Researcher: The target is V-type ATP synthase subunit F from Bacillota: MPKYKIAVIGDKDSILGFKTIGVDTYPVTSSEEALAVLKKLAASDCGVIFLTEELAGELEDVVNELNKRFLPAVVLIPNSKGTLGIGIDQIKKNVEKAIGADILFRKEG

The starting binder is an antibody Fv: VH: QVQLVQSGAEVKKPGSSVKVSCKASGGTDKFVRFHWVRQAPGQGLEYLGYISLLSLSTNYNEKFKGRVTITADKSTSTAYMELSSLRSEDTAVYYCARRPPYDSPRSTEYWGQGTMVTVSS VL: DVVMTQSPLSLPVTLGQPASISCRSSQSLLGNKNSHQLYWFQQRPGQSPRRLIYKAGNRDSGVPDRFSGSGSGTDFTLKISRVEAEDVGVYYCMQSKKFPETFGQGTKLEIK

In silico complex, binder last:
């Protein structure tokens, strides 16, 4: 049964732990790299794209255009403060808060 | 290399409508906006609005709201601008421009050749 | 709407000499990350506009380095260090900070 993919784009420190909850991670070092990943994911069966706030600010108009579509949903997450700063509980809470538990765990509807 | 080709010149009577097309050849990127700008003879540039190719959302200059409609066809990378209730002061060259919704060293803005619309009674 | 005012409106220049065009906006064009939403366009005789400068000081791809943009807040300048014959045309500044985008009146550059 196909499910939508969930991805995260951002600096390595901010996204490091997302792999532990089934989120495809895309570490990038520039807004140009982030845009290339966004374009690739927008053409895929990706349902949710998490994007760190610093990158989203540089790509605000692109994010706004994507969010006018039914899918994917582009959801902003905070950047880490330069450490391995996102604990697994916080990652889980951010995902659940942003998109609701039912969209993450729904069967094909 | 992207090239924008616009539809041909038009002569219209006051009160009628015109629809100008703008086709992007050589490009398949959907993360672009098509902007419409006009230039009356001997005058400067005036902005009409845009359409996002990705979402088909539009934004119109309030000066033309109610008379301008911008649409696009994703499959052909073609944008259209329709101006209704034409007046003599709408006589102008109408340009389309295609650019991404962001600026970068590698982003490029492309302009069509222009379409002359003449409104005369 | 944001009003864009250019000066001079007519600019005769001797080949090889510098040229400078001023653009003033009715409100600040400062956007995110200290970037200014100010653009410069060139329209050669009989041609469509061509973007030269984006975000006040960045040259578009393929634009010669004799063109440079500067300025901040409400005051901006386009400079051509050494005018060439191909530079003849009308130059427009444009802002995109507040919709709708608005243009200056244009500056006609001519070789005298």
């Amino acid at each position: 049964m196909p499910k939508y993919k969930i991805a995260v784009i951002g600096d390595k420190d901010s996204i490091l732990g997302f792999k532990t909850i089934g989120v495809d991670t895309y570490p990038v070092t520039s807004s140009e790299e982030a845009l290339a990943v966004l374009k690739k994911l927008a053409a895929s069966d990706c349902g949710v794209i998490f994007l760190t706030e610093e990158l989203a600010g540089e790509l605000e108009d692109v994010v706004n255009e994507l969010n006018k579509r039914f899918l994917p949903a582009v959801v902003l997450i905070p950047n880490s403060k330069g450490t391995l700063g996102i604990g697994i509980d916080q990652i889980k809470k951010n995902v659940e808060k942003a998109i609701g538990a039912d969209i993450l765990f729904r069967k094909e509807g | 290399q992207v090239q924008l080709v616009q539809s041909g010149a038009e002569v219209k009577k006051p009160g009628s409508s015109v629809k100008v097309s703008c086709k992007a050849s050589g490009g398949t990127d959907k993360f672009v906006r098509f902007h419409w700008v006009r230039q009356a003879p001997g005058q400067g540039l005036e902005y009409l609005g845009y359409i996002s190719l990705l979402s088909l959302s539009t934004n119109y200059n309030e000066k033309f709201k109610g008379r301008v409609t911008i649409t696009a066809d994703k499959s052909t990378s073609t944008a259209y601008m329709e101006l209704s209730s034409l007046r003599s002061e709408d006589t102008a060259v109408y340009y389309c421009a295609r650019r991404p919704p962001y600026d970068s060293p590698r982003s490029t803005e492309y302009w069509g050749q222009g379409t002359m619309v003449t409104v005369s009674s | 709407d944001v009003v864009m005012t250019q000066s001079p409106l007519s600019l005769p220049v001797t080949l090889g000499q510098p040229a400078s065009i001023s653009c003033r906006s009715s409100q600040s064009l400062l956007g995110n990350k200290n970037s200014h939403q100010l653009y410069w366009f060139q329209q050669r005789p009989g041609q469509s506009p061509r973007r030269l400068i984006y975000k006040a000081g960045n040259r578009d791809s393929g634009v010669p380095d004799r063109f440079s943009g500067s300025g901040s807040g409400t005051d901006f300048t386009l400079k051509i260090s050494r005018v060439e014959a191909e530079d003849v045309g009308v130059y427009y500044c444009m802002q995109s900070k507040k919709f709708p985008e608005t243009f200056g009146q244009g500056t006609k550059l001519e070789i005298k």

Where do they meet?

Modeller: At a mostly helical site, where the target's acidic E32, E58, E60, D61 and E65 lie alongside hydrophobic L35, V62 and L66 and basic K39, K68 and R69. Binder residues are marked heavy or light and numbered sequentially along each chain. All structures and outcomes here are computed, not measured.

Researcher: Is the binder worse after light G31R than the starting sequence is?

Modeller: No, it is predicted to bind far better. The glycine in CDR-L1 has no steady target contact, whereas arginine forms salt bridges with target E60 and D61. Light N32 also gains a hydrogen bond to the backbone of target G57. A long, positive side chain seems well suited to this acidic patch. This design becomes the parent sequence.

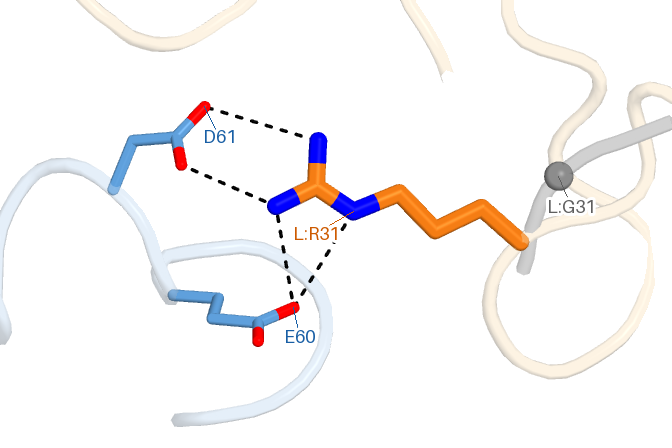
Light G31R is shown with the old side chain in gray, the new one in orange, and target E60 and D61 in blue. Throughout, dashed lines are the polar contacts of just the one model drawn; the discussion ignores those that don't recur across predictions.

Researcher: Does heavy S55Y improve binding?

Modeller: No, it makes predicted binding far worse. This CDR-H2 serine hydrogen-bonds to target E65 and rests against K68. The tyrosine design cannot be placed reliably, so I can only infer that the ring is too bulky to preserve that arrangement.

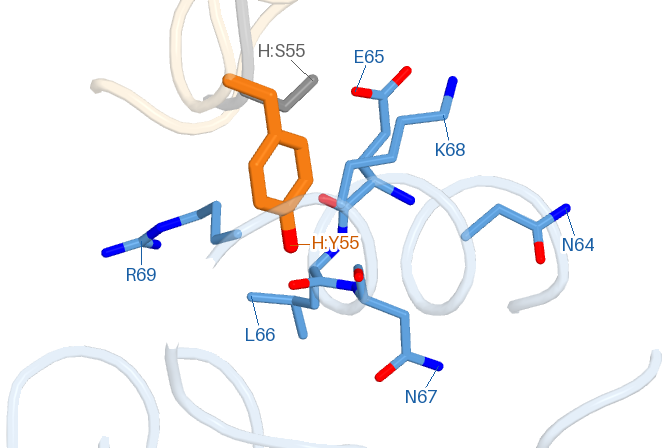
Heavy S55Y is laid onto the parent's pose beside target N64 through R69.

Researcher: Is binding lost with heavy P101G?

Modeller: Yes, modelled binding declines. The proline in CDR-H3 sits against target V62, while glycine only grazes D61 and V62. Removing the side chain probably costs useful hydrophobic packing.

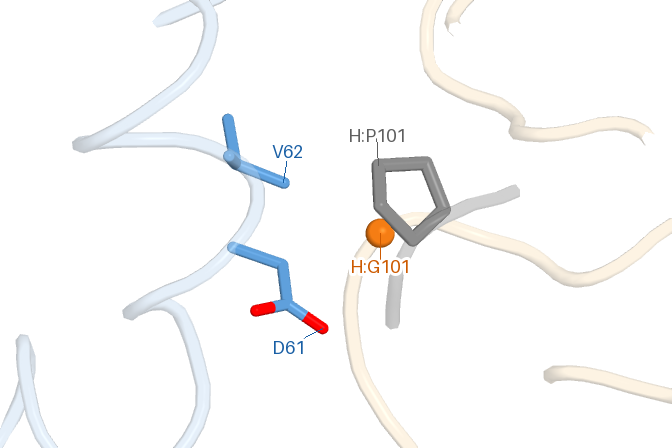
Heavy P101G is shown with target D61 and V62.

Researcher: Would heavy R33Y bind any differently from the parent sequence?

Modeller: Yes, far more weakly, by prediction. This CDR-H1 arginine lies against target D61 and forms salt bridges with D61 and E65. Tyrosine has no charge to pair with those acids, a likely cause, though the design yields no dependable pose.

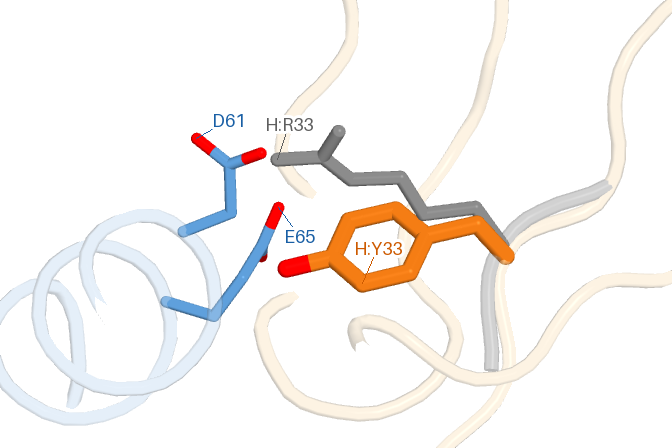
Heavy R33Y is laid onto the parent's pose beside target D61 and E65.

Researcher: Quick check on heavy F31V: gain, loss, or wash?

Modeller: A predicted loss. The CDR-H1 phenylalanine packs against target K39, V62 and L66. Valine keeps K39 and V62 but misses L66, suggesting that this position needs reach as well as hydrophobicity.

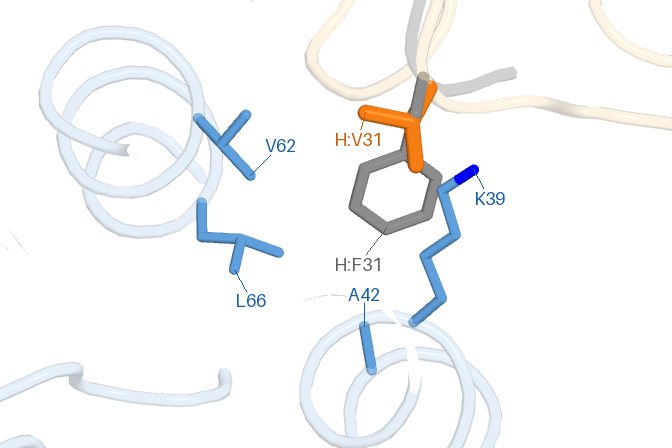
Heavy F31V is shown with target K39, A42, V62 and L66.

Researcher: Does binding get worse or better with heavy F31R?

Modeller: Far worse, the prediction says. No trustworthy pose emerges, so the new contacts are unknown. Arginine is long, but it would replace a nonpolar ring with a charge beside the target's hydrophobic V62 and L66 and positive K39, probably a poor match.

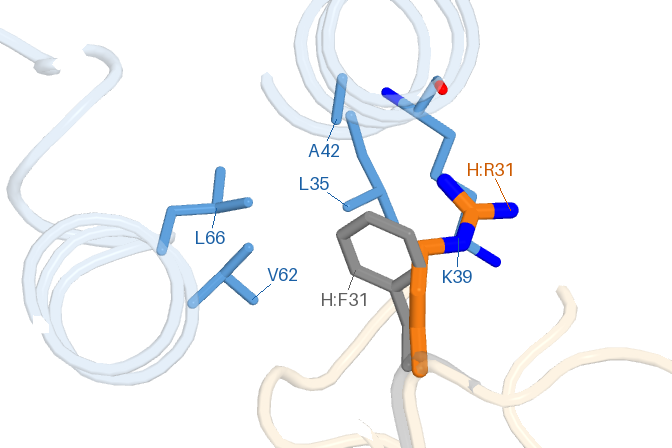
Heavy F31R is laid onto the parent's pose among target L35, K39, A42, V62 and L66.

Researcher: Is the binder worse after heavy D29N than the parent sequence is?

Modeller: Yes, it is expected to bind far worse. The CDR-H1 aspartate forms a salt bridge with target K39. Asparagine is similar in size but neutral, which points to the charge as important, although this design's placement is uncertain.

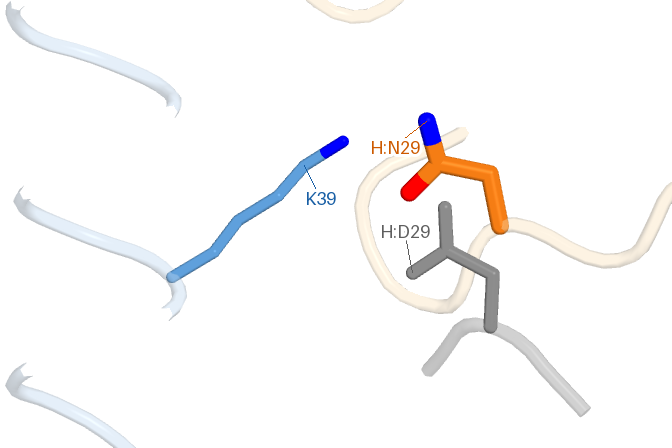
Heavy D29N is shown with target K39.

Researcher: Does heavy S55I improve binding?

Modeller: No, computed binding is far worse. Isoleucine lacks the hydroxyl that serine offers target E65, and its branched side chain may crowd the space by K68. As with tyrosine, there is no reliable pose to confirm this.

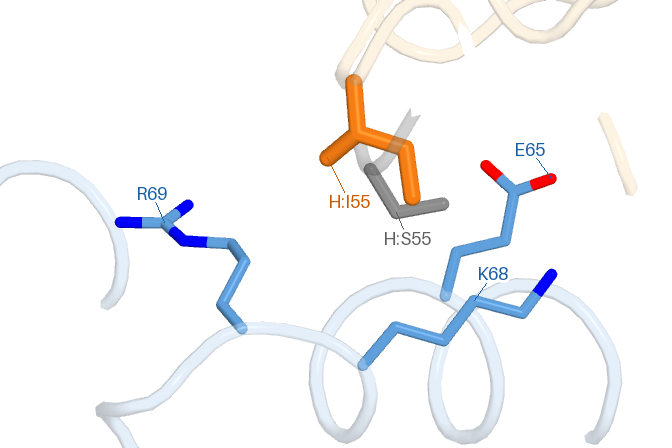
Heavy S55I is shown with target E65, K68 and R69.

Researcher: Is binding lost with heavy S55G?

Modeller: Yes, predicted binding declines. Glycine only brushes target E65, giving up serine's hydrogen bond there and its packing against K68. Light R31 also loses its salt bridge with target D61. The penalty is milder than for tyrosine or isoleucine, so both serine's small size and its hydroxyl appear to matter.

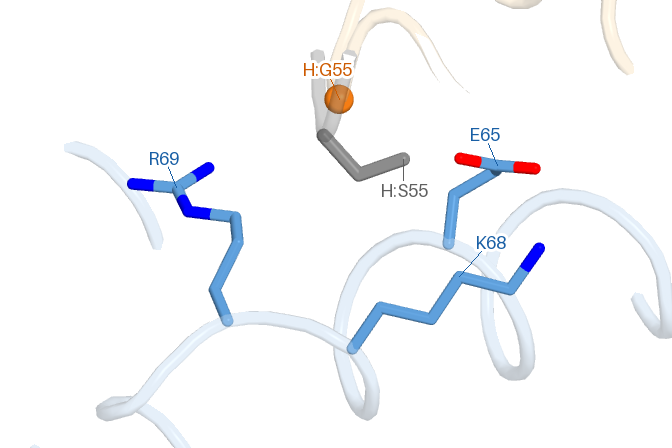
Heavy S55G is shown with target E65, K68 and R69.

Researcher: Would heavy R33N bind any differently from the parent sequence?

Modeller: Yes, more weakly in the model. Arginine's salt bridges with target D61 and E65 disappear, and the shorter asparagine makes no lasting contact. Both neutral replacements fare worse, suggesting that these acids need a positive partner.

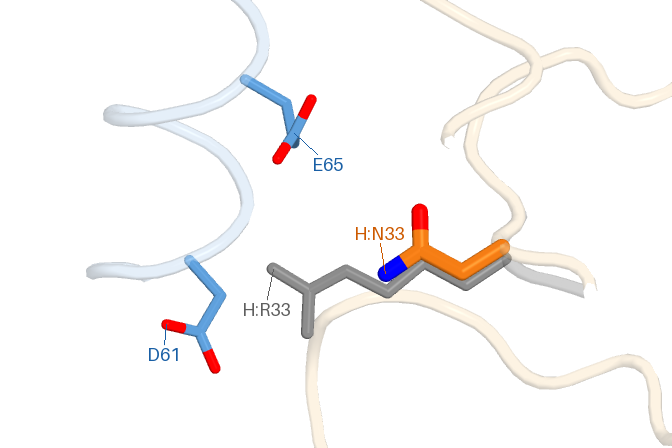
Heavy R33N is shown with target D61 and E65.

Researcher: And heavy K30E: gain, loss, or wash?

Modeller: A predicted gain. The CDR-H1 lysine has no steady target contact, and glutamate only just reaches target R69, so direct contacts explain little. Reversing the charge may suit the target's basic residues at a distance. The substitution joins light G31R in the parent sequence.

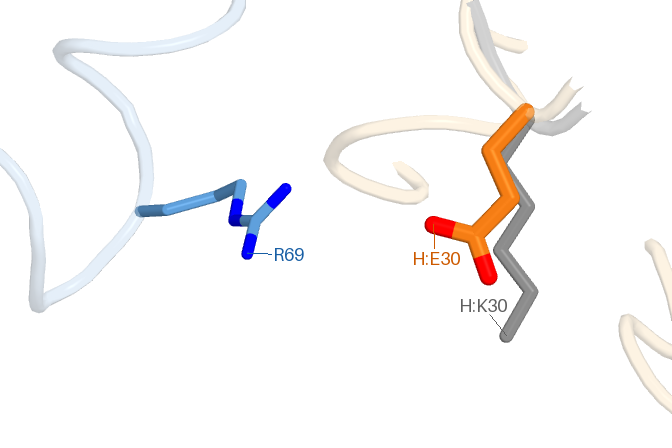
Heavy K30E is shown with target R69.

Researcher: Does binding get worse or better with heavy S52N?

Modeller: Worse, by prediction. This CDR-H2 serine hydrogen-bonds to target E65, whereas asparagine merely rests against it. Heavy R33 trades its salt bridge with target E65 for one with D61. Heavy Y102 loses its hydrogen bond to target K39 and its packing against V62, meeting S31 and E32 instead. A looser hold on target E65 is a plausible cause.

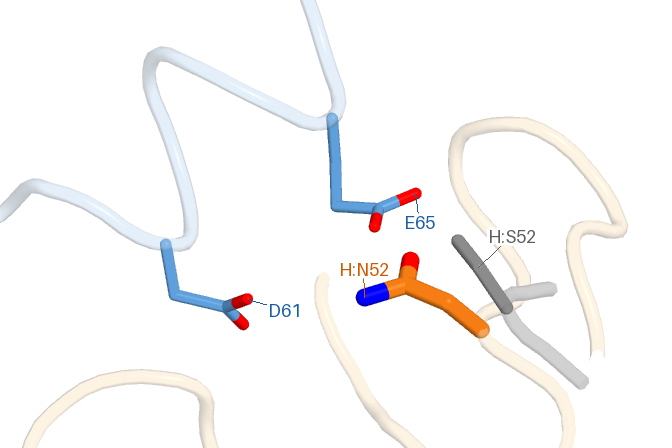
Heavy S52N is shown with target D61 and E65.

Researcher: Is the binder worse after light R31K than the parent sequence is?

Modeller: No, it is predicted to bind about the same. Lysine keeps the salt bridge with target E60 but loses the one with D61, which heavy R33 picks up, perhaps compensating. Either positive residue seems to serve, and the parent sequence keeps arginine.

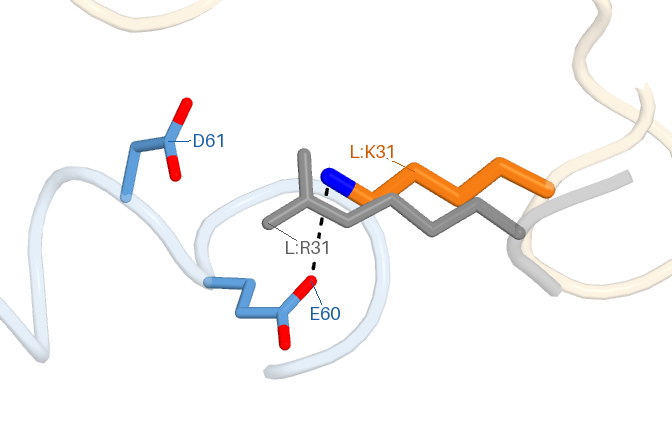
Light R31K is shown with target E60 and D61.

Researcher: Does heavy P101L improve binding?

Modeller: Yes, predicted binding improves. Proline packs against target D61 and V62, and leucine extends that to E65. Heavy R33 gains a salt bridge with target D61, and heavy S52 now packs against target E65.

There are apparent costs: heavy R33 comes close to the like-charged target K68, heavy Y102 loses its hydrogen bond to target K39 and its packing against V62, and light K55 loses a salt bridge with target E58. Given the decline with glycine, filling this space probably outweighs them. The substitution is kept.

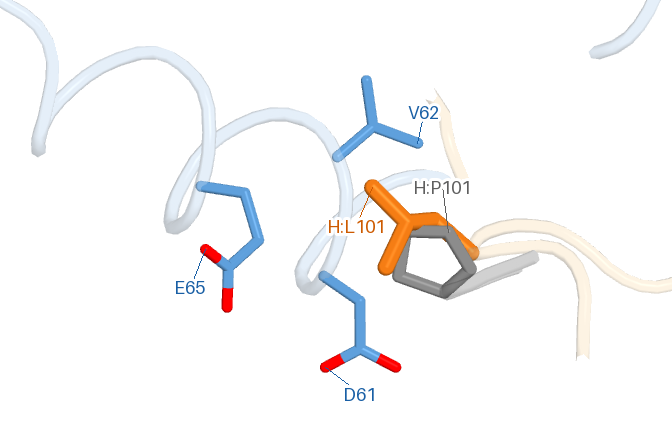
Heavy P101L is shown with target D61, V62 and E65.

Researcher: Which design ranks best overall?

Modeller: Light G31R + heavy K30E + heavy P101L, which has a confidently modelled interface and is predicted to bind far better than the start: VH: QVQLVQSGAEVKKPGSSVKVSCKASGGTDEFVRFHWVRQAPGQGLEYLGYISLLSLSTNYNEKFKGRVTITADKSTSTAYMELSSLRSEDTAVYYCARRPLYDSPRSTEYWGQGTMVTVSS VL: DVVMTQSPLSLPVTLGQPASISCRSSQSLLRNKNSHQLYWFQQRPGQSPRRLIYKAGNRDSGVPDRFSGSGSGTDFTLKISRVEAEDVGVYYCMQSKKFPETFGQGTKLEIK

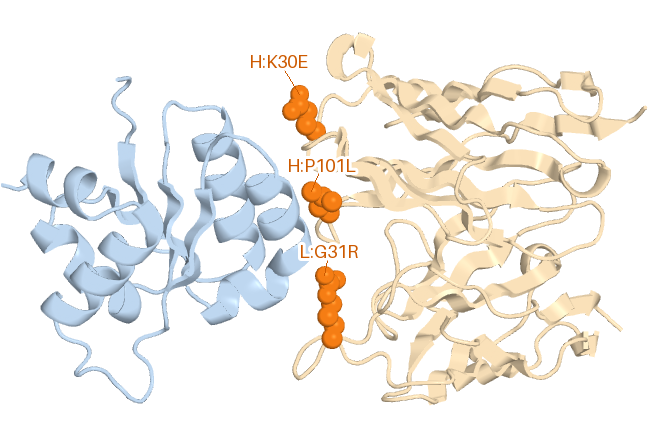
The whole final complex is shown with the target in pale blue, the binder in pale orange, and side chains that differ from the start as orange spheres.

Researcher: What does this target want from a binder?

Modeller: The predictions favor matched charges around a hydrophobic patch. That means arginine or lysine at light 31 for target E60, arginine at heavy 33 for target D61 and E65, and aspartate at heavy 29 for target K39. Glutamate is preferred to lysine at heavy 30.

They also favor substantial nonpolar side chains over target V62, with phenylalanine at heavy 31 and leucine at heavy 101, and small serines at heavy 52 and 55 to hydrogen-bond with target E65. Heavy L54, S57, Y102 and R106 and light N32 contact the target too, but no substitution tests them.

The changes to avoid, on these predictions, are neutralizing heavy 29 or 33, shrinking heavy 31 or 101, putting a positive charge at heavy 31, and replacing the serines at heavy 52 or 55, especially with something bulky at 55.